A phenylalanine projects from a helix of the target, a RelE/StbE family addiction module toxin from Pseudomonadota, and a nanobody is modelled around its ring. Every structure and outcome here is computed, and none has been confirmed by experiment.

Target sequence: MLVIEWTVHALTDVDNIIDFIFDDNPNAAFEMDLLIHDSVQHLAALPYIGRKGRVENTREYVIHPNYLIIYEIALNHLRILSVLHVRKEYP

Starting nanobody: EVQLVESGGGVVQPGRSLRLSCAASGFTFSGSFMHWVRQAPGKGLEWIGYITYTGHARYNPSLKSLVTISRDDSTNTLYLQMNSLRAEDTAIYYCAKEKPGAITLELTEENFYWGKGTLVTVSS

Modelled complex:
């Protein structure tokens, strides 16, 4: 299993998403937060299940109809780069 | 077996600070979300907040300015820092861990493993 490495940017993305939901529905925020973190654990076990991303050496994993994880596979690490709304343009 | 043991409760004066601890065993603490919950005398359970396994905490909005949740994965210990304590903060404080398959914050024995609690009394 790969070691999970969260970037500061990705942690900020999660914090912003969850805090936004929490203002309206704390239970829904917890469910989303758990889904994000469970999905990252799943990726650490099966890092190639995501599709190739728009940025070289990155991959995407859709975790929810509205959200996806942008990540890369480094030596012994799964590096989480961003958590984005699926309609958001990137890079 | 999952075991959660809270400590650090006692009688404190209004305006003071108190730090509660929760010693955890019987599961992989470093891979778990952890929760604090309290119950004031004659009241229902009030969820305080949770902390993710990466150390990010989220709080009940009504308590956000008064509490800080932290964790030490090297000692399997969860913490609750409480500041500017008031009489209405008198309660039994529990740490909790969601059971496998739980998907909500419904505060029940069906959804959570619970500690025995530690009593905090804020009294002048």
């Amino acid at each position: 299993m790969l070691v999970i490495e969260w970037t500061v940017h990705a942690l900020t993305d999660v914090d912003n998403i969850i805090d936004f939901i929490f203002d309206d529905n704390p239970n829904a925020a917890f469910e989303m937060d758990l889904l994000i973190h469970d999905s990252v654990q799943h990726l650490a076990a099966l890092p190639y299940i995501g599709r190739k991303g728009r940025v070289e050496n990155t991959r995407e994993y859709v975790i929810h109809p509205n959200y996806l994880i942008i990540y890369e596979i480094a030596l012994n690490h799964l590096r989480i780069l961003s958590v984005l709304h699926v309609r958001k343009e990137y890079p | 077996e999952v075991q959660l043991v809270e400590s650090g409760g006692g009688v404190v004066q209004p305006g003071r600070s108190l730090r509660l601890s929760c010693a955890a065993s019987g599961f992989t603490f470093s891979g778990s979300f952890m929760h604090w919950v309290r119950q004031a005398p004659g009241k229902g359970l009030e969820w305080i907040g949770y902390i993710t396994y990466t150390g990010h905490a989220r709080y009940n909005p009504s308590l956000k300015s008064l509490v800080t949740i932290s964790r030490d994965d090297s000692t399997n210990t969860l913490y609750l820092q409480m500041n500017s304590l008031r009489a209405e903060d008198t309660a039994i404080y529990y740490c909790a861990k969601e059971k496998p398959g739980a998907i909500t914050l419904e505060l029940t024995e069906e959804n959570f493993y619970w500690g025995k609690g530690t009593l905090v009394t804020v009294s002048s």

Numbering runs sequentially along each chain and follows no antibody scheme. The phenylalanine is target F30, surrounded by binder F33 and H35 of CDR1, Y50 of CDR2 and L105 of CDR3. Nearby, the nanobody's framework residues W47 and P61 rest against target F22. All substitutions are in the binder, and each mutant is built on and compared with the baseline, the best design so far.

The first mutant, T104->G, removes a CDR3 side chain that grazes target N27 and F30. It is far inferior by the score. No reliable pose emerges, but so large an effect from such light contacts suggests that glycine loosens the loop.

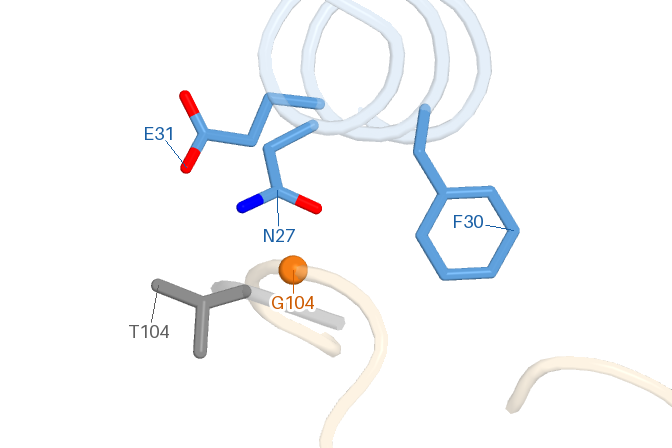
T104->G beside target N27, F30 and E31, with the old side chain gray, the new residue orange and the target blue. The close-ups each come from a single predicted structure, whose polar contacts are dashed; the discussion ignores those that don't recur across predictions.

In CDR2, T52->L replaces a threonine lying against target H37. The substitution is predicted to be deleterious. The model cannot place this mutant with confidence; leucine may be too bulky for the space.

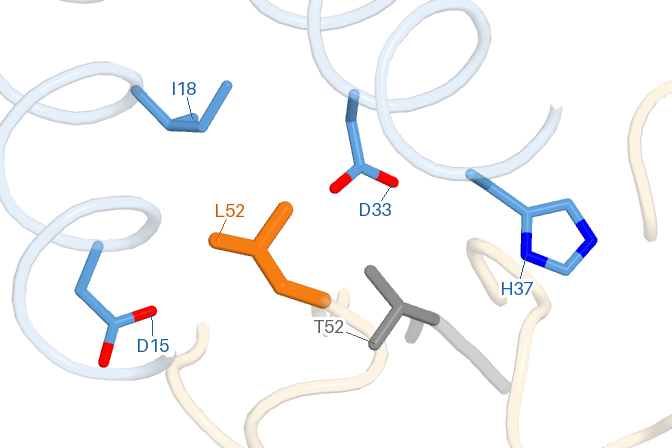
T52->L with target D15, I18, D33 and H37.

H35->D/T104->V changes both the histidine against target F30 and the threonine near target N27. By the model, this mutant is much less likely to bind. Its pose is uncertain. Burying a carboxylate beside a phenyl ring could be costly, though the loss of the threonine hydroxyl may also contribute.

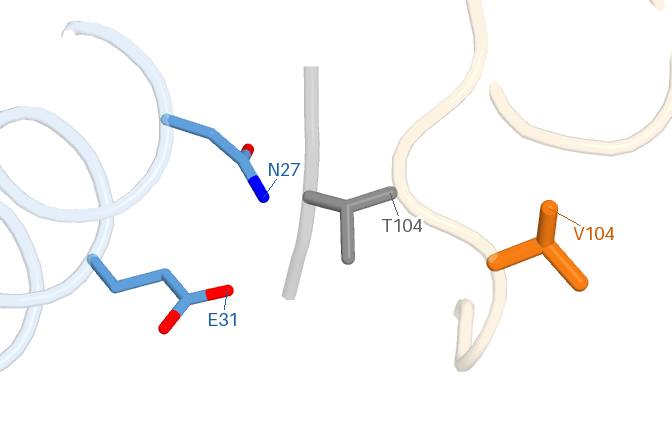
T104->V laid onto the baseline pose, near target N27 and E31.

F33->H/A102->M alters a ring that spans target F30, D33, L34 and H37, along with a CDR3 alanine that just reaches L34. The pair is inferior by the score and yields no dependable geometry. Histidine may be too polar, or methionine too large.

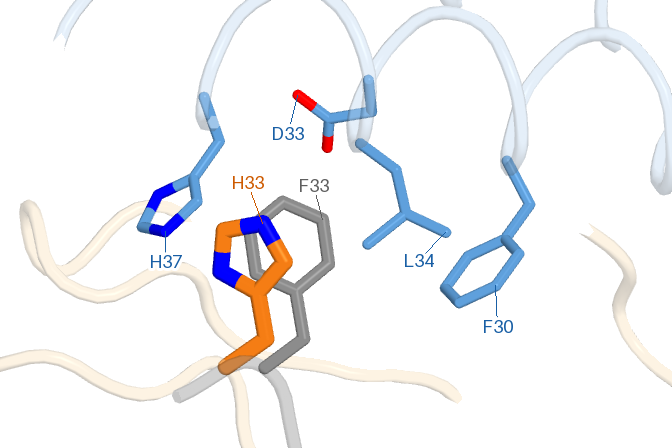
F33->H facing target F30, D33, L34 and H37.

F33->W/R58->Y enlarges the same ring and replaces a CDR2 arginine that forms a salt bridge with target D15 and leans on I18. The prediction is strongly deleterious. With no trustworthy pose, crowding by tryptophan and loss of the charge pair both remain possible causes.

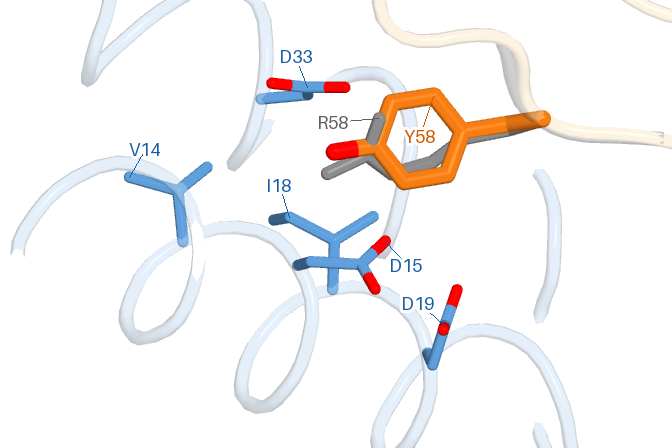
R58->Y laid onto the baseline pose, among target D15, I18, D19 and D33.

L105->Y changes a leucine whose side chain covers target F30 and whose backbone hydrogen bonds to N27. The model rates the mutant less likely to bind and leaves its placement unresolved. Tyrosine has the same backbone groups, so the difficulty probably lies in its larger, stiffer side chain.

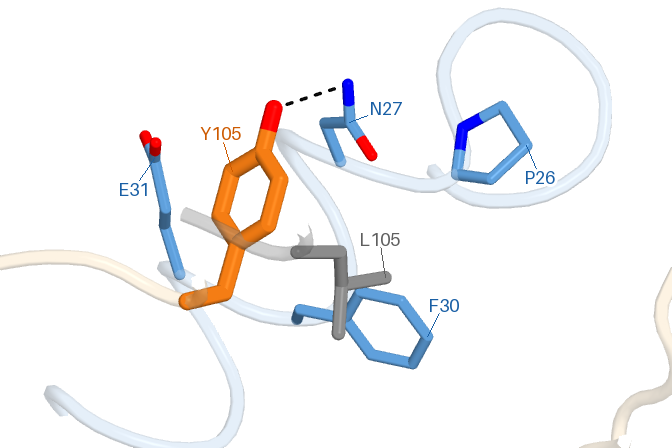
L105->Y with target P26, N27, F30 and E31.

F33->L/Y59->I makes two aromatic residues aliphatic, one over the target's F30 helix and one in CDR2 that brushes target F22. By the score, the result is inferior. Its contacts cannot be assigned reliably. Leucine may cover the helix less well than a flat ring, but the two effects are not separated.

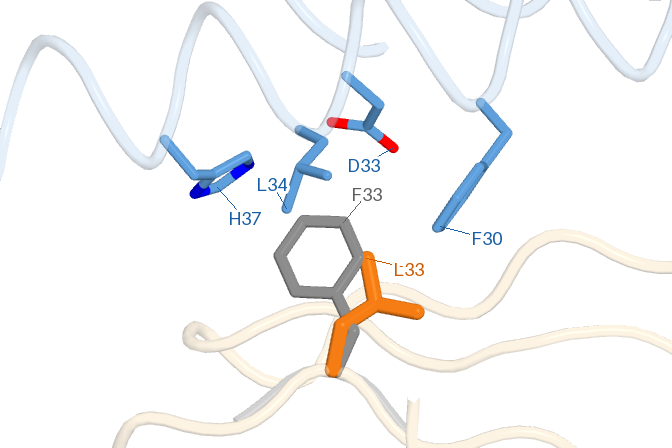
F33->L laid onto the baseline pose, against target F30, D33, L34 and H37.

F33->T changes only the residue that meets target F30, D33, L34 and H37. Binding becomes far less likely in the model, and no convincing pose is found. Threonine is presumably too short to bridge these successive helical turns.

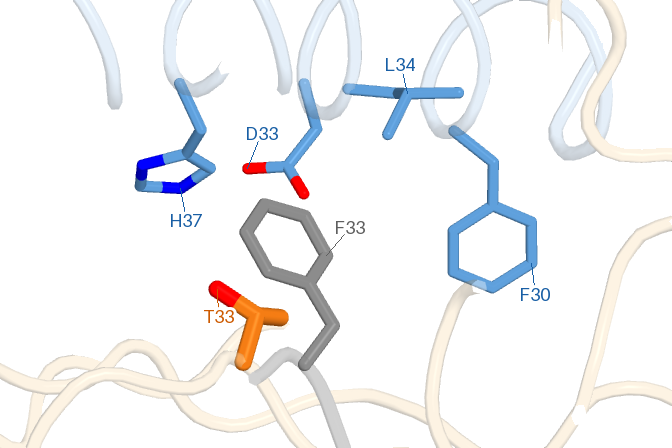
F33->T opposite target F30, D33, L34 and H37.

F33->N/Y53->S replaces that phenylalanine together with a CDR2 tyrosine that contacts target H37 and Q41 and hydrogen bonds to the H37 backbone. The combination is predicted to be highly deleterious. The geometry is in doubt, but exchanging two rings for small polar groups probably sacrifices much buried surface.

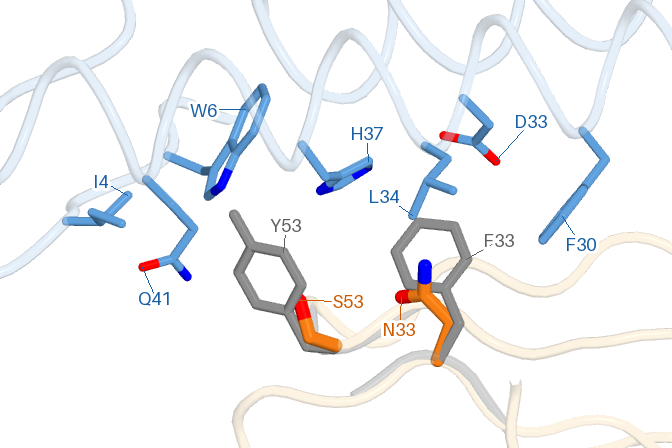
F33->N/Y53->S laid onto the baseline pose, with target W6, F30, H37 and Q41.

Still on the starting design, E98->N replaces a CDR3 glutamate at the fringe of target F30 and L34. This mutant is superior by the score and becomes the baseline. N98 settles against F30, and binder L105 gains packing with target N27. Removing a charge from beside a nonpolar patch plausibly lowers the cost of excluding water.

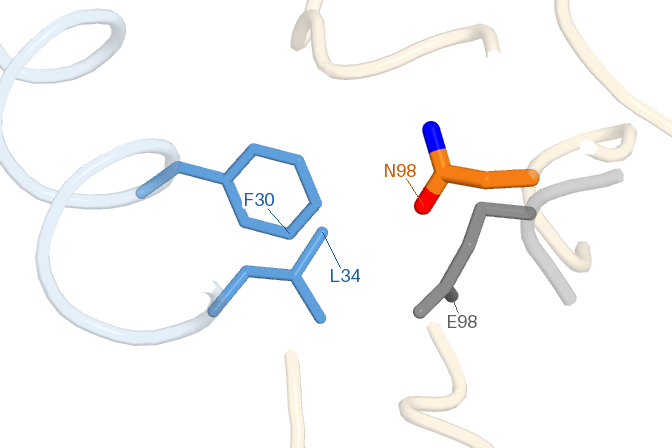
E98->N beside target F30 and L34.

F33->Y adds a hydroxyl to the ring lying across target F30, D33, L34 and H37. The model judges binding less likely. Tyrosine keeps those contacts and even adds hydrogen bonds to D33 and H37, so the contacts alone do not explain the result. The new bonds may fail to repay the cost of stripping water from the hydroxyl.

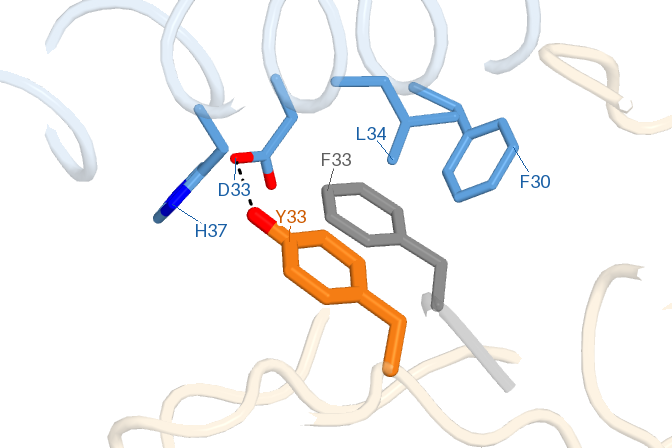
F33->Y with target F30, D33, L34 and H37.

N98->I/I103->H alters two CDR3 residues, the first against target F30 and the second against E31 and L34. The pair is predicted to be neutral, and the baseline stands. I98 maintains the F30 contact, whereas H103 only skims F30, E31 and L34. Both substitutions may be tolerated, or their effects may cancel.

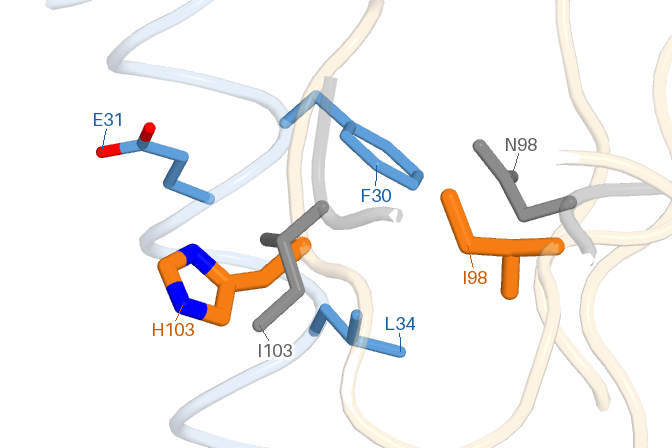
N98->I/I103->H near target F30, E31 and L34.

Y50->M replaces a tyrosine that contacts target F30 and D33 and hydrogen bonds to the latter. The score ranks it inferior. Methionine retains only F30, and binder I103 loses its packing with target L34. The tyrosine appears to suit this spot by offering a ring to one neighbor and a hydroxyl to the other.

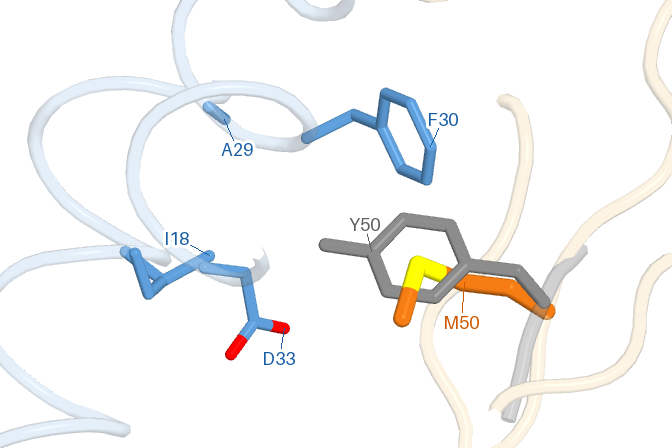
Y50->M among target I18, A29, F30 and D33.

H56->R lengthens a CDR2 residue in marginal contact with target D15. The predicted effect is strongly beneficial, and R56 joins N98 in the baseline. Arginine forms a salt bridge with D15 and lies along target L11, so its charge and its reach probably both help.

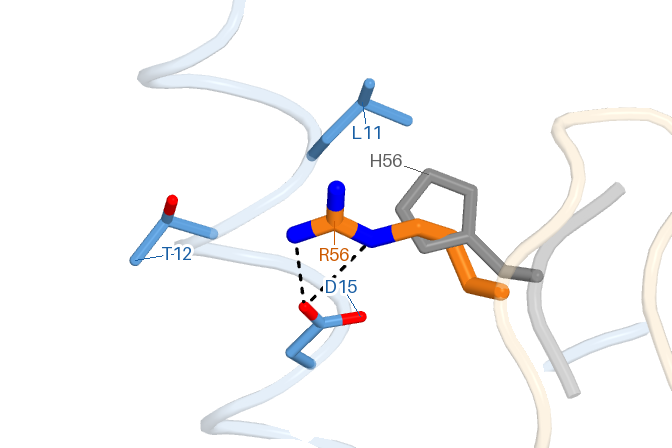
H56->R with target L11, T12 and D15.

T52->S removes a methyl group from the residue abutting target H37. By the model, the mutant is less likely to bind. Serine merely grazes target D33, and binder Y53 loses its hydrogen bond to the H37 backbone. Binder R56 and R58 gain salt bridges to target D19 while giving up packing on L11 and D15, respectively, and R58 now meets target F22. Since leucine also fares worse here, threonine seems the size that holds CDR2 in position.

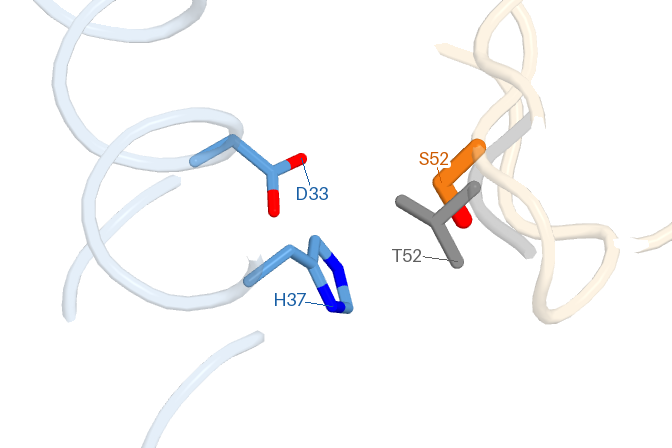
T52->S near target D33 and H37.

R58->L/L105->D replaces an arginine that now pairs with target D15 and D33 and touches I18, plus the leucine against target P26 and F30. The mutant is markedly inferior by the score, with no credible pose. Lost salt bridges, a new charge on a nonpolar patch, or both could be responsible.

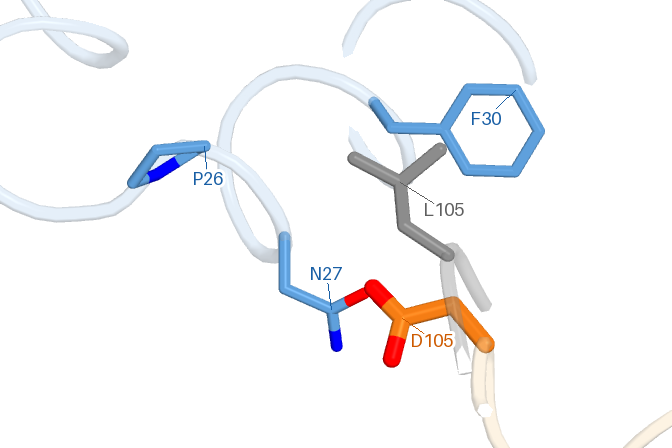
L105->D laid onto the baseline pose, beside target P26, N27 and F30.

Y53->L/R56->S exchanges the tyrosine at target H37 and Q41 and the arginine at target L11 and D15. The model finds this mutant more likely to bind, and both substitutions enter the baseline. L53 still meets H37 but lacks the hydrogen bond and the Q41 contact, while S56 scarcely reaches D15. These sparser contacts do not account for the gain, and neither substitution can be credited alone.

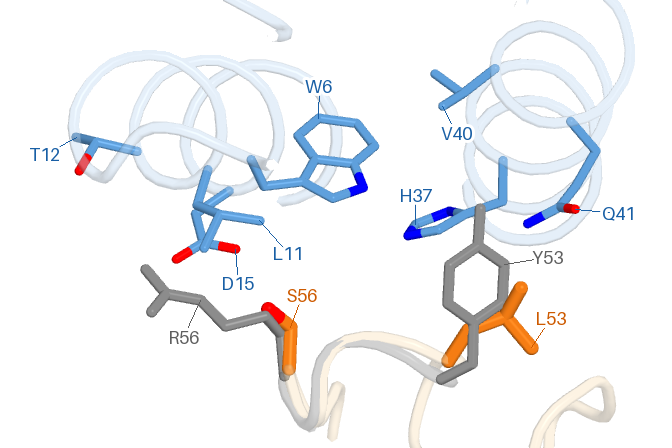
Y53->L/R56->S with target W6, L11, D15, H37 and Q41.

R58->Y, now made singly, replaces the arginine that bridges target D15 and D33 and rests on I18. It is predicted to be deleterious. Tyrosine contacts target I18, D19 and F22, and binder S56 gains a hydrogen bond to D15, but these apparently do not make up for the salt bridges.

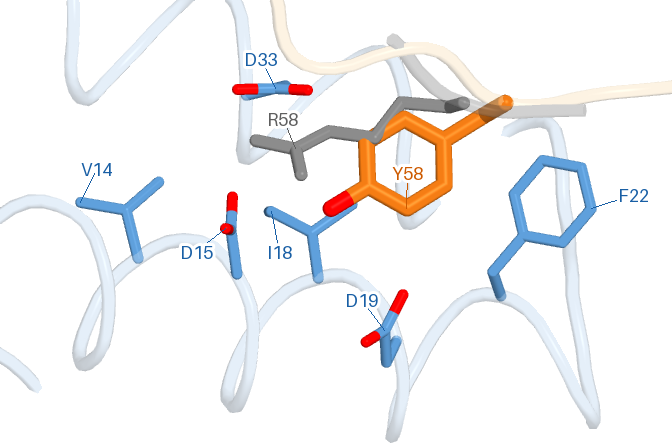
R58->Y among target D15, I18, D19, F22 and D33.

The best design overall is Y53->L/H56->S/E98->N relative to the start. It is far superior to the start by the score, and its interface is predicted with confidence.

Final nanobody: EVQLVESGGGVVQPGRSLRLSCAASGFTFSGSFMHWVRQAPGKGLEWIGYITLTGSARYNPSLKSLVTISRDDSTNTLYLQMNSLRAEDTAIYYCAKNKPGAITLELTEENFYWGKGTLVTVSS

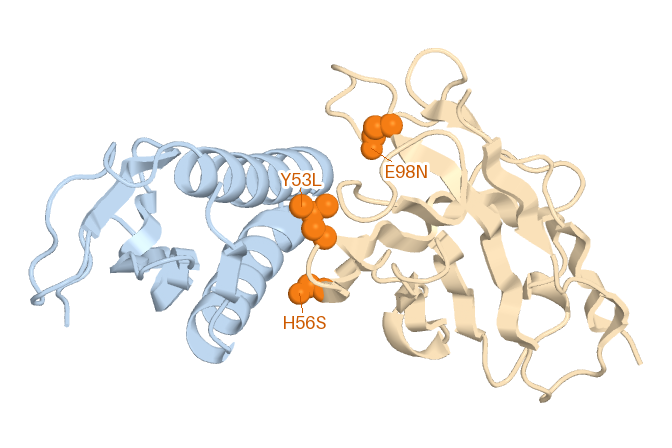
The final complex, with the target pale blue, the binder pale orange and the side chains that differ from the start as orange spheres.

The predictions favor a binder that surrounds target F30 with uncharged side chains. Binder position 33 does best as phenylalanine: tyrosine and threonine each fall short, as does every double mutant that replaces it. Binder H35, N98 and L105 complete the enclosure, with asparagine preferred to glutamate at 98 and leucine to tyrosine at 105. Threonine is favored over glycine at 104, where it hydrogen bonds to target N27 in the final model. The framework contacts of W47 and P61 with target F22 persist but are untested.

On the acidic side of the site, the model favors binder Y50 for its hydrogen bond to target D33 and binder R58 for its salt bridges to D15 and D33. Against target H37, it prefers threonine at 52 to either leucine or serine. Arginine at 56 serves well alongside Y53, yet L53 with S56 ranks higher still. The substitutions to avoid are those that disturb the close fit around target F30 or remove the partners of target D33, even when they add hydrogen bonds of their own.